# Mutating a minibinder against a YlxR domain-containing protein

The target is a YlxR domain-containing protein from Actinomycetes.

Target sequence: MSRQGKLERSGRTAPLRTCVGCRVRTVKSELLRTVVVEGAVVPDPRGRLPGRGASLHPSLRCLELAERRKAFPRAFRVEGPLELGALRVYLEGLDVG

Starting binder sequence: DPIYIYRGEGYSLIFFEDRGAHYAFVYDKKKKKVMAYRIRNKPEEELLKIFKEKYGLELVSVD

This is the structural model for those sequences.
């Protein structure tokens, strides 16, 4: 196997991101990107909304951890509370299918 | 699957489909509150018309 073909690229198969809820680093594709729109945290499942993103496991458990830890204001570098209702509705929708 | 962004006086909307449901997130700029809707089994075009008319919105972008 040529070193320039496989070896130097094997560690790049998936970018890693940290879930703001549980703080576990995992592959980006397993996390939900979220963004702030006018004071609310909204889900961005396709990764196409503009702005700074924060990553979250798509589960209510990780949302609750992030809320308890006030992780979203820190991740988005904003002061004051952010509305989480849109994100909660989306995550609840994933549970019911 | 597109993401629709609408804005109007007093409100903005993010709207998309995911896994068989439509999600509408309406931000009330005056009250600084989000209203979130999860809707299944309605045509996308009908939903967009309903939200556009209810909140006085104009399309800003489609992703």
């Amino acid at each position: 196997m040529s070193r320039q073909g496989k070896l130097e690229r094997s560690g790049r198969t998936a970018p890693l991101r940290t879930c703001v809820g549980c703080r576990v680093r995992t592959v980006k594709s397993e996390l939900l990107r979220t963004v702030v729109v006018e004071g609310a945290v909204v889900p961005d499942p396709r990764g196409r909304l503009p702005g700074r993103g924060a990553s979250l496991h798509p589960s209510l458990r990780c949302l609750e951890l992030a809320e308890r830890r006030k992780a979203f204001p820190r991740a988005f570098r904003v002061e004051g509370p952010l509305e989480l209702g849109a994100l909660r509705v989306y995550l609840e929708g994933l549970d019911v299918g | 699957d597109p993401i629709y962004i609408y804005r109007g006086e007093g409100y903005s909307l993010i709207f998309f489909e995911d896994r068989g449901a439509h999600y509408a997130f309406v931000y009330d700029k005056k009250k600084k509150k989000v209203m979130a809707y999860r809707i299944r089994n309605k045509p996308e075009e009908e939903l967009l018309k309903i939200f556009k008319e209810k909140y006085g919105l104009e399309l800003v972008s489609v992703d």

All structures and effects on binding here are a prediction model's presumably reasonable guesses, not measurements.

## Trial 1: Phe16Ile

The predicted effect of Phe16Ile is to reduce target engagement relative to the starting design. Phe16, on the binder's second strand, rests against the target's Pro45 and Tyr90, and with isoleucine there the binder can no longer be placed reliably. A flat ring suits both proline and tyrosine, and a shorter, branched side chain probably cannot span the two. Phe16 stays.

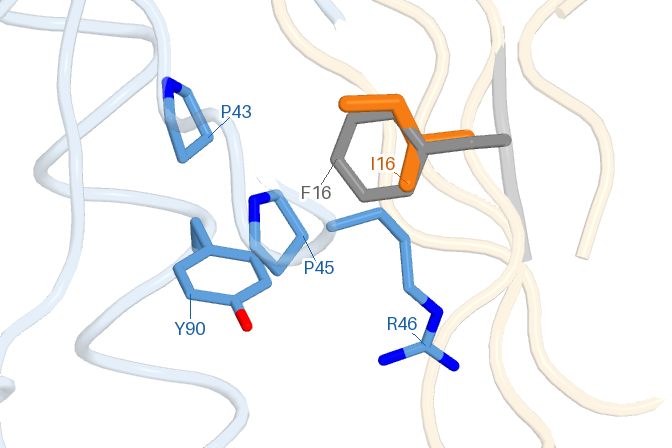
Phe16Ile, with the old side chain in gray, the new one in orange, and target Pro43, Pro45, Arg46 and Tyr90 in blue. Each close-up shows one of several predicted models, with close polar atoms joined by dashes; only those that persist from model to model count as bonds in the text.

## Trial 2: Tyr37Ile

With Tyr37Ile, affinity for the target is expected to decrease. Tyr37, on the binder's fourth strand, only grazes target Val89, and isoleucine makes no lasting contact. Binder Arg40 also loses its hydrogen bond to the backbone of target Gly97, so the cost may be indirect. Tyr37 is kept.

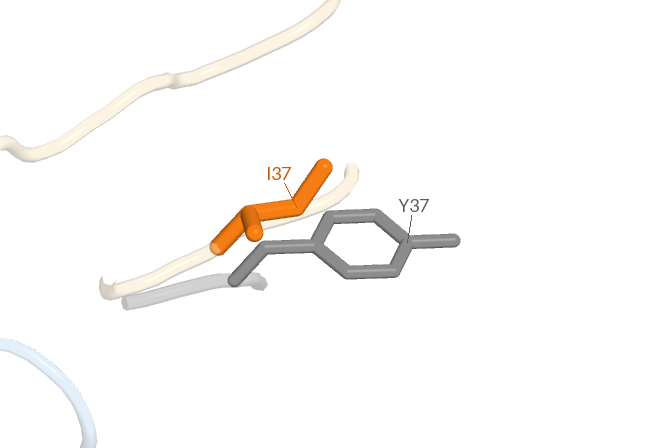
Tyr37Ile, with no target residue close enough to draw.

## Trial 3: Asp18Leu

The binder bearing Asp18Leu is predicted to underperform the starting design. Asp18, on the second strand, lies against target Tyr90 and hydrogen-bonds to it. Leucine has a similar shape but no polar side-chain atoms, which may be why the variant finds no convincing binding position. Asp18 remains.

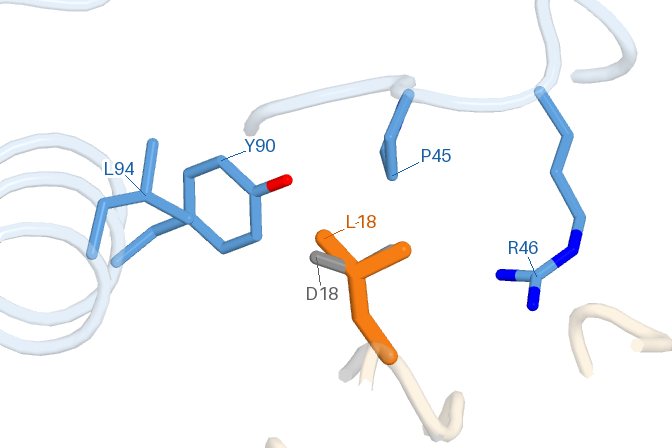
Asp18Leu, laid onto the earlier design's pose, with target Pro45, Arg46, Tyr90 and Leu94.

## Trial 4: Lys29His

Predicted affinity after Lys29His is reduced. Lys29 sits in a binder loop and hardly reaches target Glu38, whereas histidine both touches that glutamate and hydrogen-bonds to it. These contacts do not explain the decline, a reminder that an added hydrogen bond need not improve a design. The mutation is dropped.

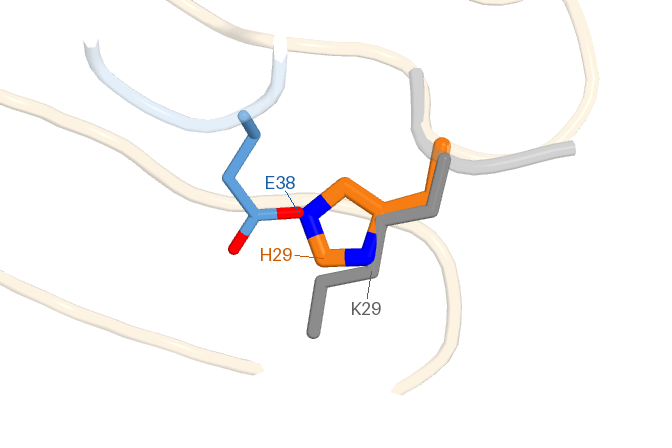
Lys29His beside target Glu38.

## Trial 5: Phe25Leu

The modelled effect of Phe25Leu on target engagement is a large reduction. Phe25, on the binder's third strand, covers a hydrophobic patch formed by the target's Val42, Pro43 and Ala86. With leucine, the arrangement of the complex becomes uncertain. Hydrophobicity alone seems insufficient here, and the patch probably needs the breadth of the ring. Phe25 stays.

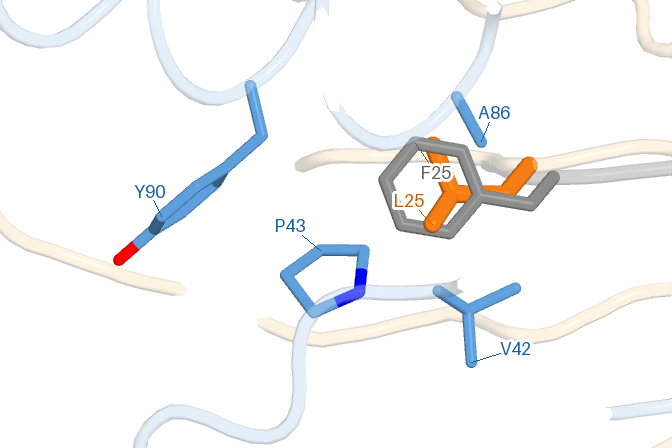
Phe25Leu with target Val42, Pro43, Ala86 and Tyr90.

## Trial 6: Asp63Gln

With Asp63Gln, affinity is expected to increase greatly. Asp63, the binder's last residue, lies on the fifth strand and forms a salt bridge with target Arg48. With glutamine, a backbone hydrogen bond to that arginine takes its place. Elsewhere, binder Asp1 gains a backbone hydrogen bond to the same arginine, and binder Tyr27 settles against the target's Gly39 and Ala40.

An exposed salt bridge is often worth little because water competes for both charges, and giving this one up may let the sheet seat better. This variant becomes the best design so far.

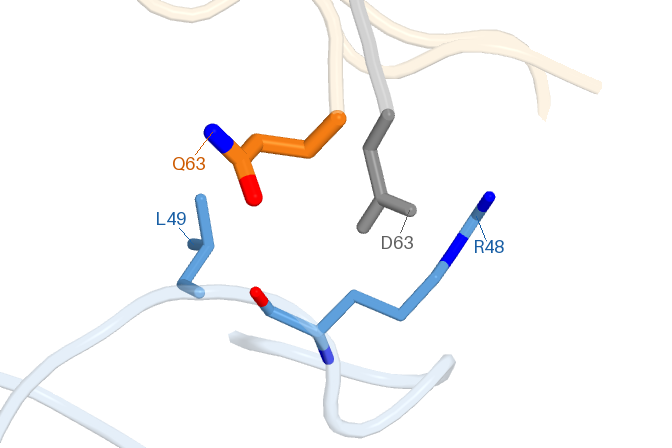
Asp63Gln with target Arg48 and Leu49.

## Trial 7: Tyr23Leu

The binder bearing Tyr23Leu is predicted to fall far short of the best design so far. Tyr23, on the third strand, leans on target Tyr90, while the leucine variant has no dependable placement on the target. Contact between the two aromatic rings may help to orient the binder. Tyr23 is retained.

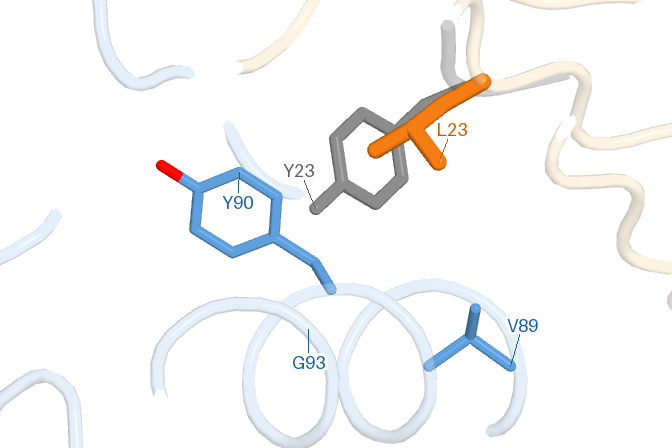
Tyr23Leu with target Val89, Tyr90 and Gly93.

## Trial 8: Phe25Met

Computed affinity after Phe25Met is sharply reduced. Methionine reaches the same target residues as phenylalanine: Val42, Pro43 and Ala86. However, binder Tyr27 loses touch with target Gly39 and Ala40, and binder Val34 with target Glu83. Taken with the leucine result, this suggests that a rigid ring fits the patch and supports neighbouring contacts in a way neither replacement can. Phe25 again stays.

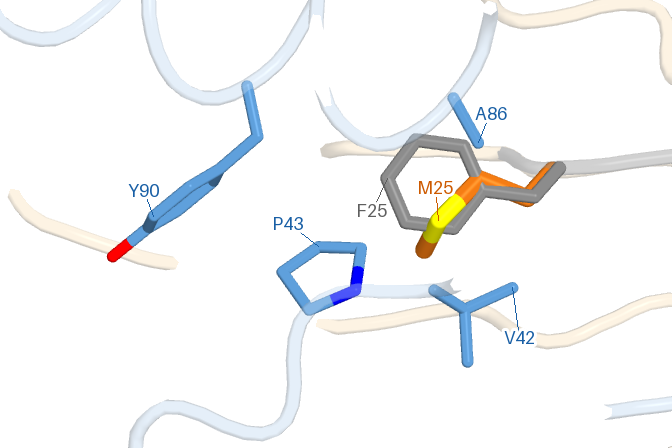
Phe25Met with target Val42, Pro43, Ala86 and Tyr90.

## Trial 9: Lys29Arg

The predicted effect of Lys29Arg is to improve target engagement over the best design so far. The lysine in this binder loop has no persistent partner on the target, but arginine lies along target Glu38 and forms a salt bridge with it. Its long reach and broad, charged tip probably suit the carboxylate better than either lysine's single amine or the shorter, mostly neutral histidine. Lys29Arg is carried forward with Asp63Gln.

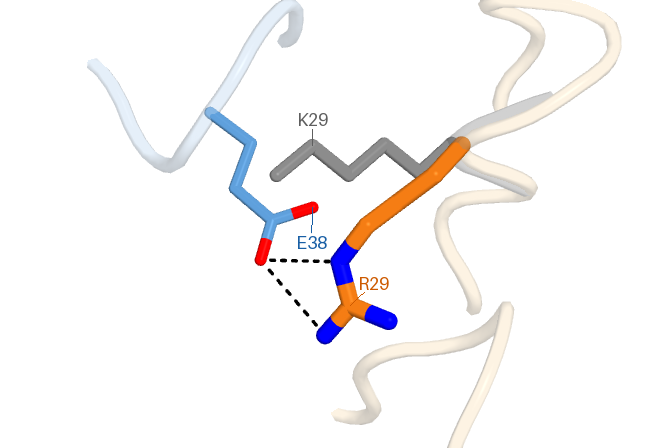
Lys29Arg beside target Glu38.

## Trial 10: Asp18Val

With Asp18Val, affinity is expected to drop steeply. Valine gives up the hydrogen bond to target Tyr90 and only brushes that residue and the target's Pro45 and Arg46. Binder Arg19 also comes off target Leu94.

Hydrogen bonds appear from binder Arg38 and Arg40 to the backbone of target Gly97, and the variant shows the backbone bond between binder Gln63 and target Arg48, but these do not compensate. Both nonpolar replacements point to a need for the polar contact, and Asp18 is kept.

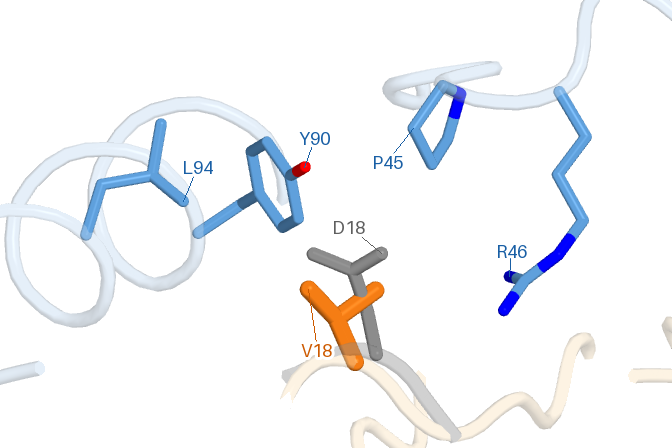
Asp18Val with target Pro45, Arg46, Tyr90 and Leu94.

## Trial 11: Tyr27Ile

The binder bearing Tyr27Ile is predicted to outperform the best design so far. On the third strand, Tyr27 lies across the target's Glu38, Gly39 and Ala40. Isoleucine keeps the glutamate and alanine contacts and trades the glycine for target Val37. Valine offers a better hydrophobic partner, and β-branched residues favor strands, so both packing and backbone preference may contribute. Tyr27Ile joins the two mutations already kept.

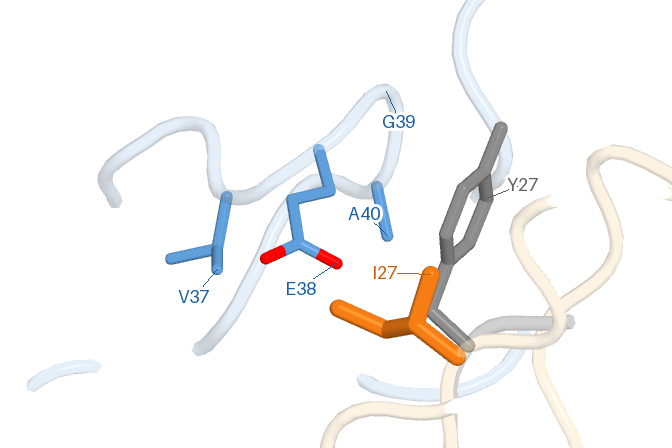
Tyr27Ile with target Val37, Glu38, Gly39 and Ala40.

## Trial 12: Glu17Asp

Predicted affinity after Glu17Asp is essentially unchanged. At this position on the binder's second strand, both residues make a backbone hydrogen bond to target Arg46. A main-chain interaction presumably cares little about shortening the side chain by one carbon. With no clear gain, Glu17 remains.

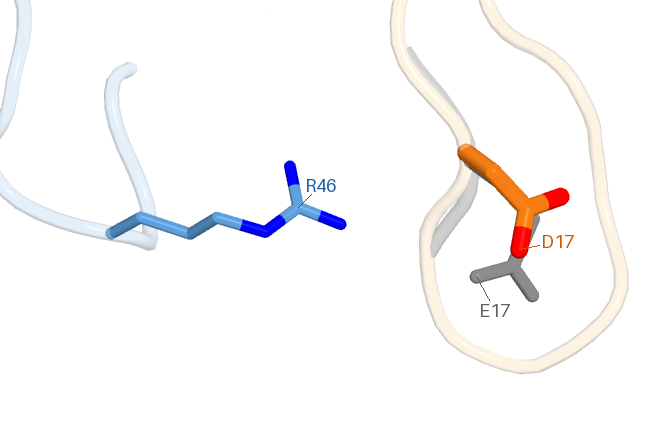
Glu17Asp beside target Arg46.

## Trial 13: Tyr23Thr

The computed effect of Tyr23Thr is much weaker engagement than in the best design so far. Threonine loses the contact with target Tyr90 and finds no stable substitute. Binder Arg38 leaves target Gly93, and binder Val34 shifts from target Gly85 to Ala86. As with leucine, a smaller, nonaromatic residue seems unable to hold this part of the sheet against the target's helix. Tyr23 stays.

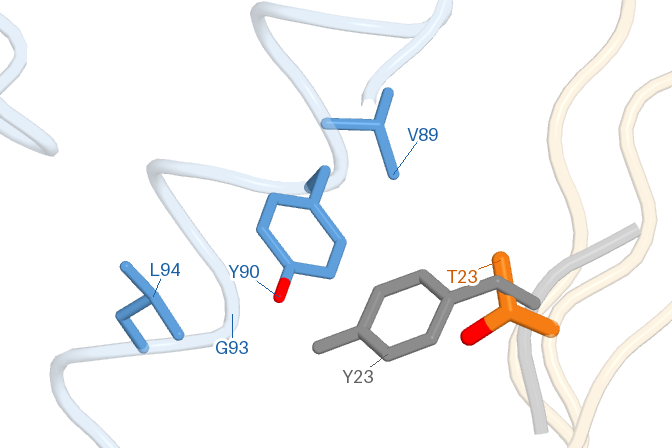
Tyr23Thr with target Val89, Tyr90, Gly93 and Leu94.

## Trial 14: Ala36Leu

With Ala36Leu, affinity is predicted to decrease greatly. Ala36, on the binder's fourth strand, fits against Ala86 and Val89 of the target's helix, whereas leucine meets Val89 and Tyr90. Packing is lost between binder Asp18 and target Tyr90, binder Ile27 and target Ala40, and binder Val34 and target Gly85.

Meanwhile, binder Ile5 and Ile14 reach target Leu49, and binder Glu17 gains a salt bridge with target Arg46. The pattern suggests that the extra bulk acts as a wedge and tilts the sheet. Ala36 is retained.

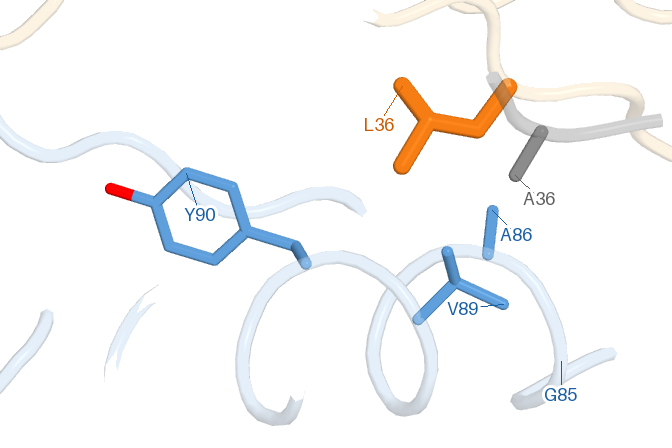
Ala36Leu with target Gly85, Ala86, Val89 and Tyr90.

## Trial 15: Arg19Phe

The binder bearing Arg19Phe is expected to perform much like the best design so far. From this binder loop, either side chain rests on target Leu94. The leucine probably needs only some nonpolar surface, which arginine's aliphatic stem supplies about as well as a ring. Arg19 remains.

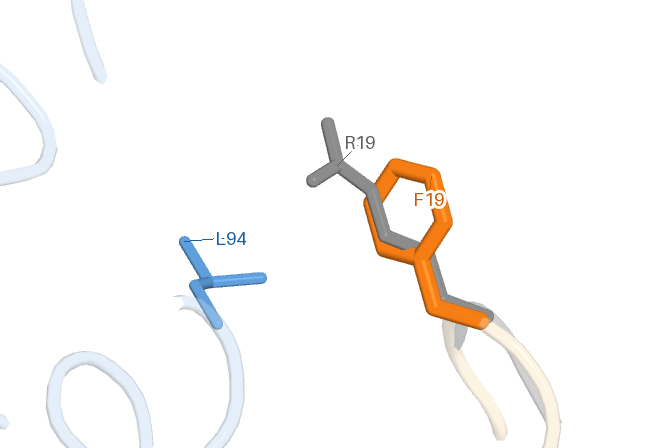
Arg19Phe beside target Leu94.

## Trial 16: Val34His

Modelled affinity after Val34His is reduced. Val34, on the binder's fourth strand, touches the target's Glu83 and Gly85. Histidine keeps the glutamate but exchanges the glycine for target Ala40, which binder Ile27 no longer contacts. The larger, more polar ring may be crowding out its neighbour, so Val34 is kept.

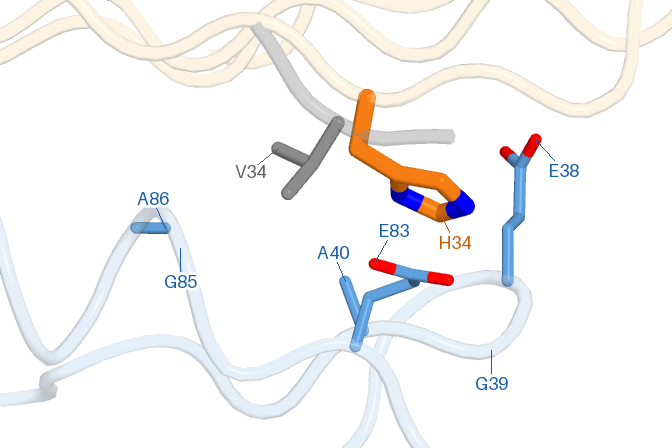
Val34His with target Glu38, Gly39, Ala40, Glu83, Gly85 and Ala86.

## Trial 17: Lys52Ser

Lys52Ser leaves predicted target engagement comparable to that of the best design so far. The position lies on the binder's helix, where neither lysine nor serine makes sustained contact with the target, which probably accounts for the indifference. Lys52 stays.

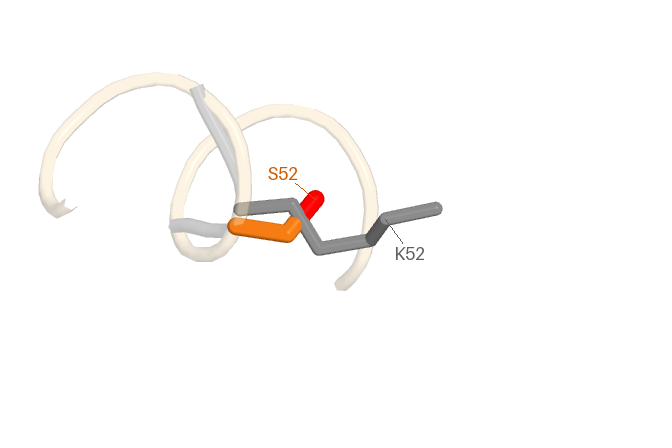
Lys52Ser, with no target residue near enough to show.

## The final design

The best design overall carries Tyr27Ile, Lys29Arg and Asp63Gln. It is predicted to bind far better than the start, and its interface is modelled with confidence.

Final binder sequence: DPIYIYRGEGYSLIFFEDRGAHYAFVIDRKKKKVMAYRIRNKPEEELLKIFKEKYGLELVSVQ

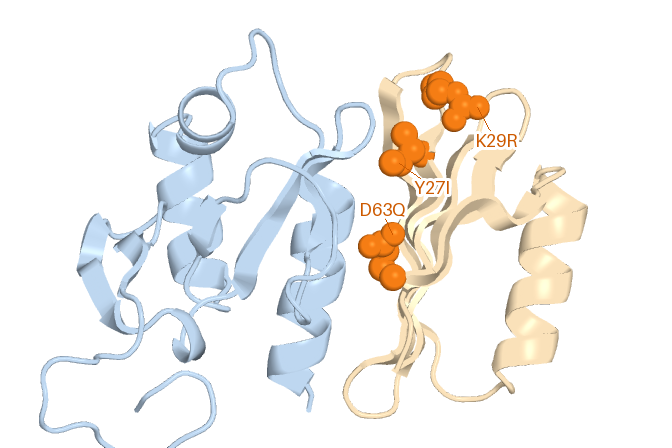
The whole final complex, with the target in pale blue, the binder in pale orange, and side chains that differ from the start as orange spheres.

## What this target wants from a binder

The predictions favor a sheet with an aromatic centre: binder Phe25 on the target's Val42, Pro43 and Ala86, binder Phe16 on its Pro45 and Tyr90, and binder Tyr23 on that same tyrosine. Target Tyr90 also appears to want a hydrogen-bonding partner, supplied by binder Asp18. Beside this centre, compact side chains are favored at binder positions 34 and 36, facing the target's helix.

Toward the edges, the predictions prefer a branched hydrophobic residue, isoleucine, at binder position 27 against target Val37 and Ala40, and arginine at binder position 29 to pair with target Glu38. At binder position 63, neutral glutamine is preferred to aspartate, possibly for indirect reasons, since it has no steady target contact in the final model. Binder positions 17, 19 and 52 each tolerate the one substitution tried.

The changes to avoid in the binder, by these predictions, are replacing the central rings or the peripheral Tyr37 with nonaromatic residues, making position 18 nonpolar, adding bulk at 34 or 36, and placing histidine at 29. New contacts at the rim do not appear to repay a disturbed centre.